# Minibinder replacements at the HisH interface

The target was imidazole glycerol phosphate synthase subunit HisH.

Target sequence: MRVAIIDYGSGNLRSATKAFERAAREAGIDATIDLTDKPDHVASADRIVLPGVGAYADCSAGLNAMPGMHEALIEAVEKKAHPFLGICVGMQLMSSRGLEKTVSTGLGWIEGDVVEMTPSDPTLKIPQIGWNTLEIRHAHPLFDGIKTGADGLHAYFVHSYHLAAKHSTDVIATTNYGGAMTAFVGRDNMAGAQFHPEKSQTLGLALISNFLRWKP

Starting minibinder: NEILRDPERREFFRELSRFVRIYRKPGRYTIEELVRFDIEADAGDEEDGKTRLSDLSIEEIVELVRRLN

The two are predicted to dock like this:
């Protein structure tokens, strides 16, 4: 199979590529990890990964500046229904809009706005940077075999904003950071992590392995 | 810089510098704190999350990141 990681000038591209290659190798999955800026490579891929770091508006602008890439995403993810994973700001771009700096339109796959976190504990730093646990809200194949909850594995978070989803059924997992913050979203063949699987050690590699086997 | 002659090291420092640039703020996170977070989190390498840069001290890595930012 071929997995396209979209290079639109944002994301932990080196780390994501290495993590996907390692997960495929260790799981014995024959996968080519294609870090690409070419829309036709994205449109024809078996699985799509959208990374992103920094501000929502900057990532949205970077993606929209690529001629034909939006159409390629529609073809692969909406029309062909191939598995999709958004990472950090790449997950946030799945939303209706982002409210960081300015109002930016997202892909509209997960209804809701990306808004600044307002933890109820004022001593908590924004951004959240570090390890935190996941609370599963709805069963999802991407968490198969992953121990979650207070005694579970930790994910690596780096963010100031989170997706306030309109539909609770789209929120697969939360993290506690002065309240419940969206950590993982899912709908149909589309999934997204606010945390960084490429930096989340055992949890991240297991999630990537599940994604490579996922048949939504 | 001799460290940056290796393409893989160059990409590592490119990612690390972007992370630092995005999240460094006086009174919140220092460059050293951000560097430590990122190095400890990297899952892509085969050795306990360590990078090909394990022969560099934290101080050397922080200094190079400062020069790149």
């Amino acid at each position: 199979m071929r997995v396209a990681i979209i290079d639109y000038g944002s994301g932990n591209l080196r780390s994501a590529t290495k993590a996907f290659e390692r997960a495929a190798r260790e799981a014995g999955i024959d996968a080519t990890i294609d870090l690409t800026d070419k829309p036709d490579h994205v449109a024809s891929a078996d699985r799509i990964v959208l990374p992103g770091v920094g501000a929502y508006a900057d990532c949205s602008a970077g993606l929209n500046a690529m001629p034909g890439m939006h159409e390629a995403l529609i073809e692969a993810v909406e029309k062909k229904a191939h598995p999709f994973l958004g990472i950090c700001v790449g997950m946030q771009l799945m939303s209706s809009r982002g409210l960081e700096k300015t109002v930016s339109t997202g892909l509209g796959w997960i209804e809701g706005d990306v808004v600044e976190m307002t933890p109820s504990d004022p001593t908590l730093k924004i951004p959240q940077i570090g390890w935190n646990t996941l609370e599963i809200r709805h069963a999802h194949p991407l968490f198969d075999g992953i121990k979650t909850g207070a005694d579970g594995l930790h994910a690596y978070f780096v963010h100031s904003y989170h997706l306030a989803a309109k539909h609770s059924t789209d929120v697969i997992a939360t993290t506690n950071y002065g309240g419940a913050m969206t950590a993982f979203v899912g709908r149909d063949n589309m999934a997204g992590a606010q945390f960084h699987p490429e930096k989340s050690q055992t949890l991240g590699l297991a999630l990537i392995s599940n994604f490579l086997r996922w048949k939504p | 810089n001799e460290i940056l002659r290796d393409p893989e090291r160059r990409e590592f420092f490119r990612e690390l510098s972007r992370f630092v640039r995005i999240y460094r703020k006086p009174g919140r996170y220092t460059i050293e704190e951000l560097v430590r977070f990122d190095i400890e989190a990297d899952a892509g390498d085969e050795e306990d999350g360590k990078t090909r840069l394990s022969d560099l001290s934290i101080e050397e890595i922080v200094e190079l990141v400062r020069r790149l930012n």

Every structure and binding outcome here came from computed models of the complex, not from measurement.

## The binder's loops and helices

Step 1. Think of R28D+E46F as a downgrade to predicted binding. Binder Arg28 had hydrogen-bonded to target Lys125 and Ile126 and rested against the latter, whereas Asp28 only grazed Lys125. In another binder loop, Phe46 gave up Glu46's salt bridge to target Arg22 and found no lasting partner. Either loss could have mattered, and the starting design remained the parent, the best design so far.

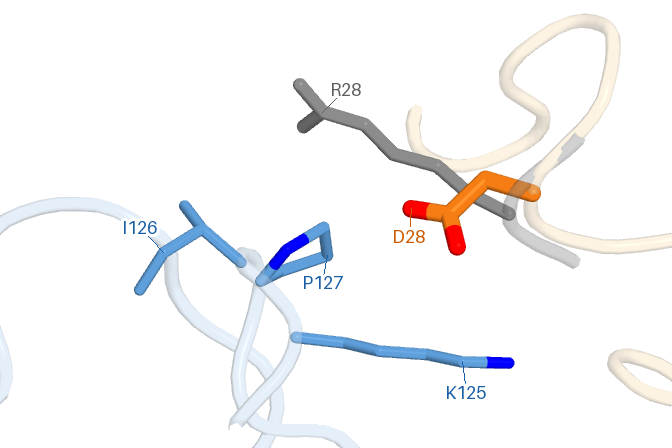
R28D beside target Lys125, Ile126 and Pro127, with the old side chain gray, the new one orange and target residues blue. Dashes in these pictures mark polar contacts in a single prediction; some don't hold up in repeat predictions, and the text doesn't count them.

Step 2. The way I see it, R18S was a non-event for modelled binding. Arg18, in the binder's first helix, had leaned on target Val53, and the shorter serine made no steady contact. That packing apparently contributed little. The parent stayed.

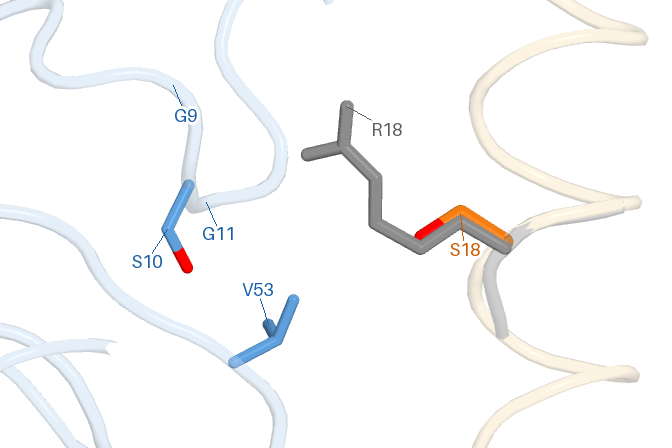
R18S near target Gly9, Ser10, Gly11 and Val53.

Step 3. What D45F did to predicted binding was strengthen it. Asp45, in the binder's second helix, had formed a salt bridge with target Arg14. Phe45 instead settled against target Ala19, Glu198, Lys199, Gln201 and Leu205. Long polar side chains have greasy stems, so I suspect that covering these, along with the alanine and leucine, was worth more than the charge pair. This variant became the parent.

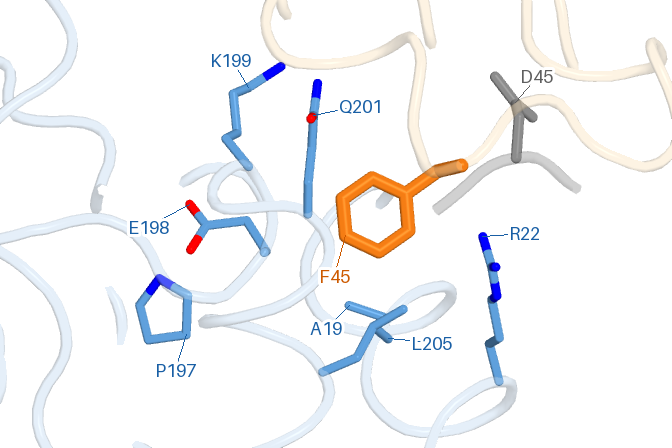
D45F among target Ala19, Glu198, Lys199, Gln201 and Leu205.

## Around target Ser15 and Ile129

Step 4. Under E15R+F45G, the predicted affinity fell steeply, and the binder could not be placed reliably. Binder Glu15, in the first helix, had lain against target Asn12 and Arg14, hydrogen-bonding to the backbone of Leu13, Arg14 and Ser15 and to the Ser15 side chain. A carboxylate suits the exposed amides at the start of a helix, and arginine cannot play that role. Glycine also removed the binder's Phe45 ring, so the blame could not be divided.

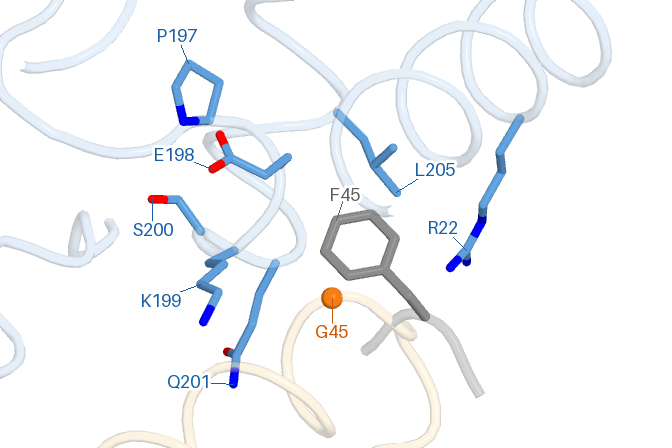
F45G near target Arg22, Glu198, Lys199, Gln201 and Leu205.

Step 5. Think of F37E+T51I as a major downgrade to computed binding, with no trustworthy docked arrangement. Phe37, in the binder's second helix, had covered target Ile129 and Gly130, while binder loop residue Thr51 had no regular partner. Putting a charge against that nonpolar patch was the likelier problem, though neither replacement was tried alone.

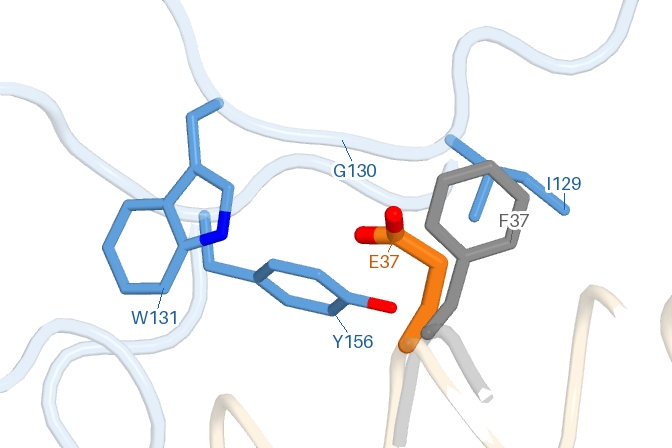
F37E beside target Ile129, Gly130, Trp131 and Tyr156.

Step 6. The way I see it, E15K was a heavy loss for predicted binding. This single replacement left the binder without a convincing placement. Its Glu15 had accepted hydrogen bonds from the target's Leu13 to Ser15 stretch, and lysine, a positively charged donor, was presumably a poor match for those amides.

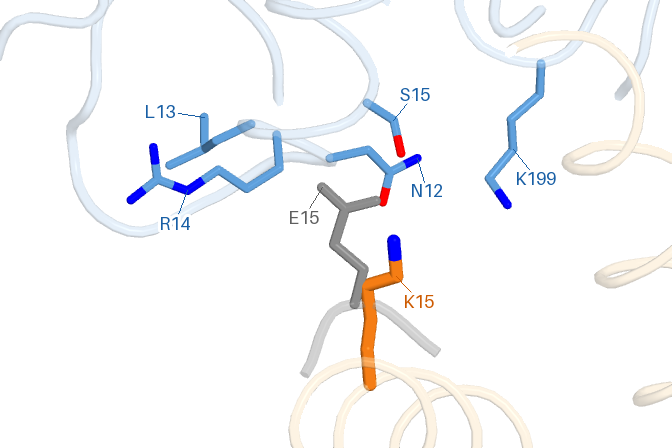
E15K next to target Asn12, Leu13, Arg14 and Ser15.

Step 7. What E15Q did to modelled binding was weaken it. Binder Gln15 merely brushed target Arg14 and Ser15, with none of the glutamate's hydrogen bonds. The parent's bonds from binder Arg18 to target Gly11 and from binder Ala41 to target Gln201 went too. Glutamine is nearly the shape of glutamate, which suggested that the charged carboxylate itself mattered.

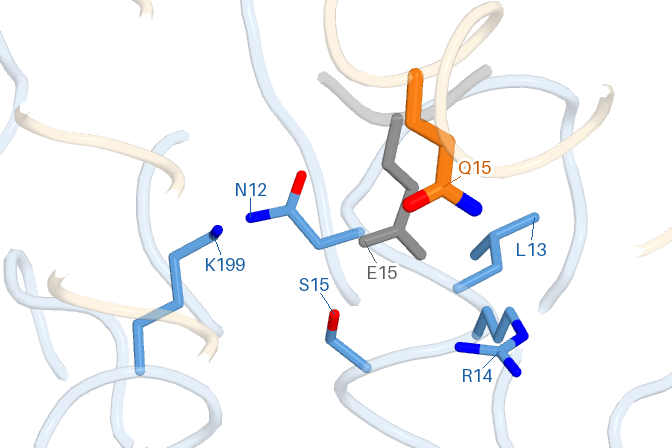
E15Q with target Asn12, Leu13, Arg14 and Ser15.

Step 8. Under E15Q+E47Y, the expected affinity dropped sharply, and no dependable pose emerged. Besides the Glu15 carboxylate, the binder lost loop residue Glu47, which had paired with target Arg25. Since this fared worse than E15Q alone, that salt bridge may have helped hold an already weakened interface, or the tyrosine may have fitted badly.

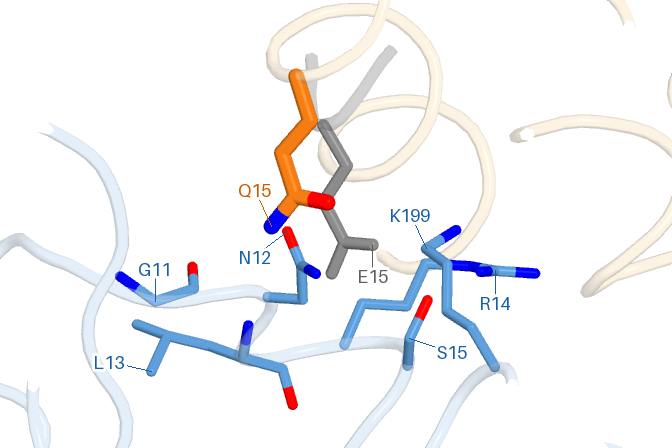
E15Q, with the variant laid onto the parent's pose, near target Asn12, Leu13, Arg14 and Ser15.

## The target's Lys125 loop and Arg14

Step 9. Think of R18P+R28D as a severe downgrade to predicted binding. In the parent, binder Arg18 had hydrogen-bonded to the backbone of target Gly11, and binder Arg28 to target Lys125 and Ile126. The variant had no reliable placement. Serine had been tolerated at binder position 18 in the starting design, so I would suspect proline's habit of disrupting helices, perhaps compounded by Asp28.

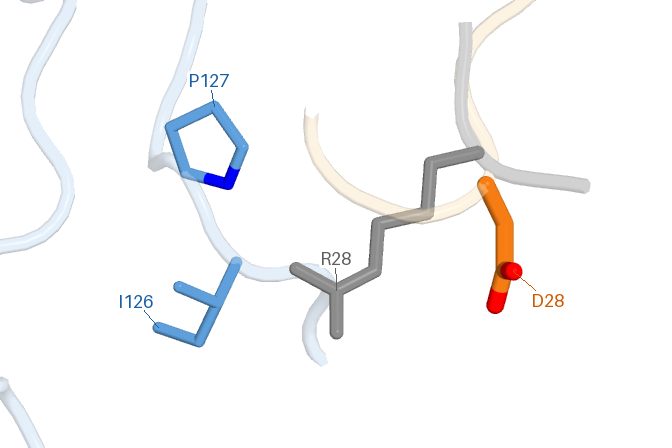
R28D near target Ile126 and Pro127.

Step 10. The way I see it, F12E+R28V was a gain for computed binding. In the binder's first helix, Phe12 had simply rested on target Arg14, whereas Glu12 formed a salt bridge with it. Binder Val28 kept the backbone hydrogen bond to target Lys125 and packed against that residue, while binder Lys25 took over bonding to the backbone of target Ile126.

Other contacts shifted too. Target Lys18 switched partners from binder Glu8 to Glu46, backbone bonds to target Gln201 and Arg22 were lost, and binder Arg52 came near the like-charged target Arg14. Neither replacement could claim the gain alone, and both entered the new parent.

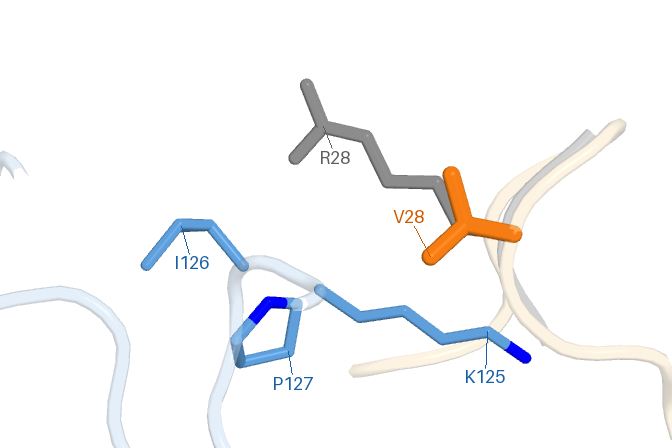
R28V beside target Lys125, Ile126 and Pro127.

Step 11. What Y29F+A41I did to predicted binding was weaken it. Binder loop residue Phe29 still lay across target Lys125, Pro127 and Ile129, but lacked Tyr29's hydrogen bond to the Pro127 backbone. In the binder's second helix, Ile41 kept alanine's contacts and added target Trp131 and Lys199, while binder Glu15 and Phe19 lost some packing. The missing hydroxyl or crowding by isoleucine could have explained the result.

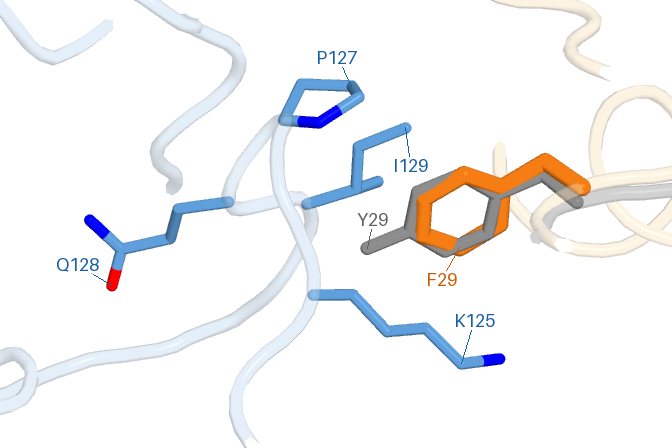
Y29F alongside target Lys125, Pro127, Gln128 and Ile129.

Step 12. Under E8D+F19Q, the modelled affinity moved far downward. Both replacements sat in the binder's first helix. The shorter Asp8 hardly reached target Arg14, Glu8's salt-bridge partner. Binder Gln19 hydrogen-bonded to target Asn12 in place of Phe19's packing on target Ile129 and Val158, and binder Tyr23 also came off Ile129. The new polar contacts, including a bridge from binder Glu46 to target Arg14, seemed poor compensation.

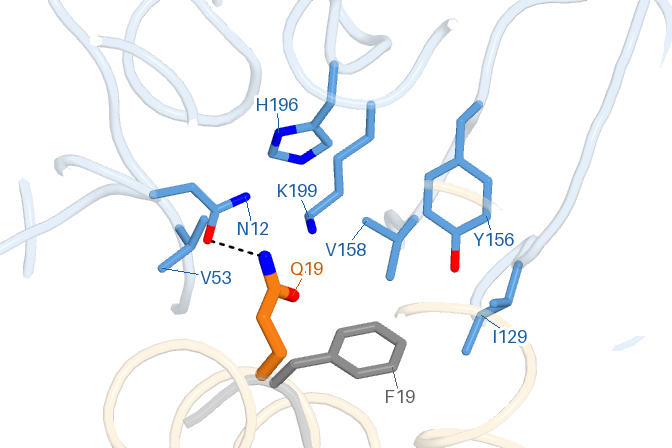
F19Q among target Asn12, Val53, Ile129, Tyr156 and Val158.

Step 13. Think of E15L+R52I as a large downgrade to expected binding. Neither new side chain held a contact with the target. Binder loop residue Ile52 removed a positive charge near target Arg14, but binder Leu15 could not accept the hydrogen bonds around target Ser15. Binder Arg18 and Phe19 each lost a contact as well. Given the other variants at position 15, leucine was the probable cause.

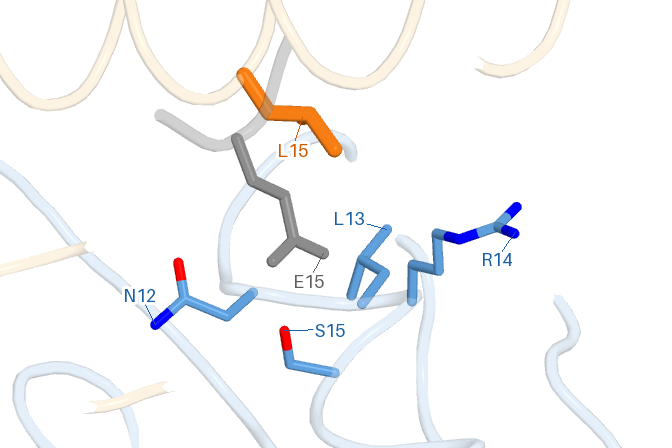
E15L near target Asn12, Leu13, Arg14 and Ser15.

Step 14. The way I see it, E11A+Y29K was a big loss for predicted binding, leaving no credible pose. Alanine trimmed away the first-helix side chain with which binder Glu11 had touched target Arg14. Lysine removed the binder's Tyr29 ring from target Pro127 and Ile129 and put a positive charge at a position facing target Lys125. That looked the more damaging change, although the pair could not prove it.

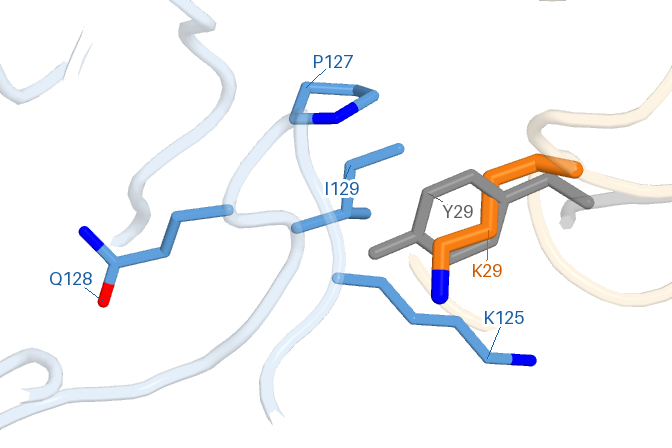
Y29K beside target Lys125, Pro127, Gln128 and Ile129.

Step 15. What R52P did to computed binding was leave it about as it was. Binder Pro52 made no steady contact, ending the close approach of Arg52 to target Arg14, but the bridge from binder Glu46 to target Lys18 also disappeared. The effects may have cancelled, or both may have been small. The parent from step 10 stayed.

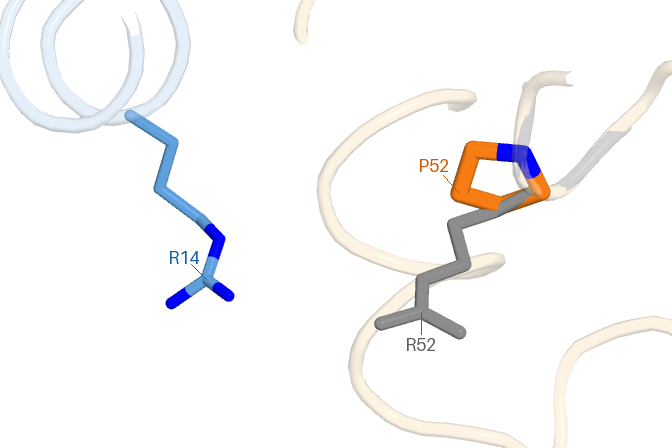
R52P with target Arg14.

Step 16. Under Y29W+R52P, the predicted affinity moved upward. Binder Trp29 preserved tyrosine's packing on target Lys125, Pro127 and Ile129 and its hydrogen bond to the Pro127 backbone, which an indole NH can supply. Binder Leu34 gained contact with target Ile129 as binder Phe19 lost it, and binder Phe37 picked up target Gly130 and Tyr156.

Binder Pro52 again had no partner. Since R52P alone had been neutral, the larger ring probably drove the gain, perhaps by seating the second helix better. Both replacements were carried forward.

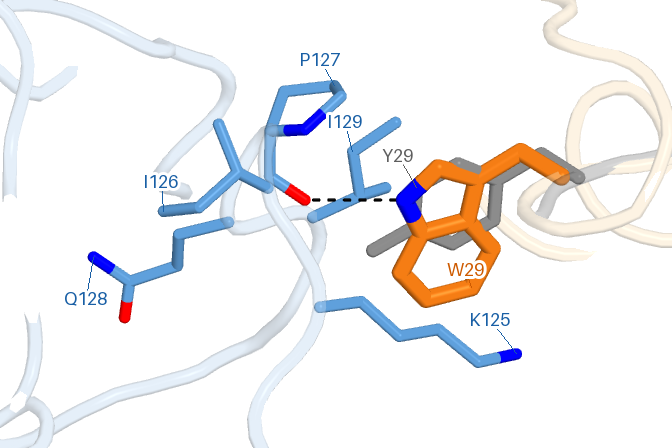
Y29W alongside target Lys125, Ile126, Pro127 and Ile129.

Step 17. Think of E8Y as a downgrade to modelled binding. Binder Glu8 had formed a salt bridge with target Arg14, which the uncharged Tyr8 only skimmed. Together with Asp8's weak contact in step 12, this suggested that the position needed both negative charge and reach. The parent was kept.

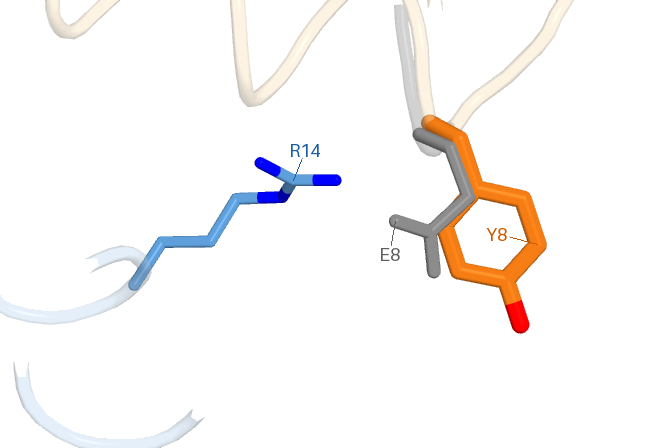
E8Y with target Arg14.

## The whole interface

The best design was the one from step 16, carrying F12E+R28V+Y29W+D45F+R52P. It was predicted to bind far better than the start, with a confidently modelled interface.

Its sequence: NEILRDPERREEFRELSRFVRIYRKPGVWTIEELVRFDIEADAGFEEDGKTPLSDLSIEEIVELVRRLN

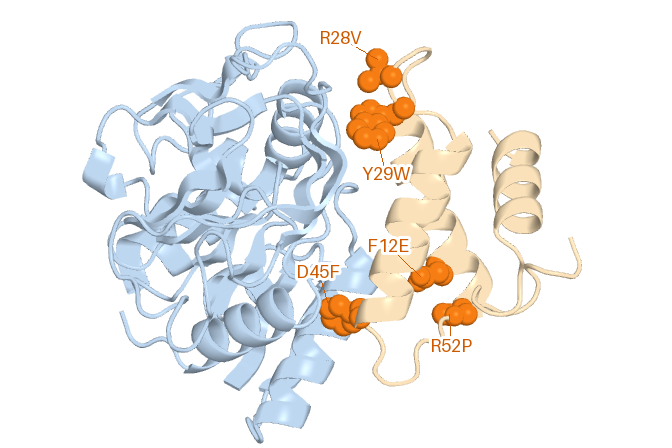
The whole final complex, with the target pale blue, the binder pale orange and side chains that differ from the start as orange spheres.

The predictions most consistently favored glutamate at binder position 15, capping the target helix at Leu13 to Ser15. They also favored glutamate at binder position 8, facing target Arg14. Binder Glu12 and Val28 were supported only as a pair, and the Glu12 salt bridge did not persist in the final model.

Elsewhere the models preferred aromatic rings: binder Phe45 against target Ala19 and Leu205, and a ring with a hydrogen-bond donor at binder position 29, ideally tryptophan, over target Pro127. Paired replacements also argued for keeping binder Phe19 and Phe37 on the nonpolar surface around target Ile129 and Val158. Binder positions 18 and 52 were more forgiving, accepting serine and proline respectively.

The clearest thing to avoid, by these predictions, was a neutral or positive side chain at binder position 15. With less certainty, they disfavored polar substitutes for the binder's rings at 19, 29 and 37, aspartate at 28, and proline at 18 in the first helix.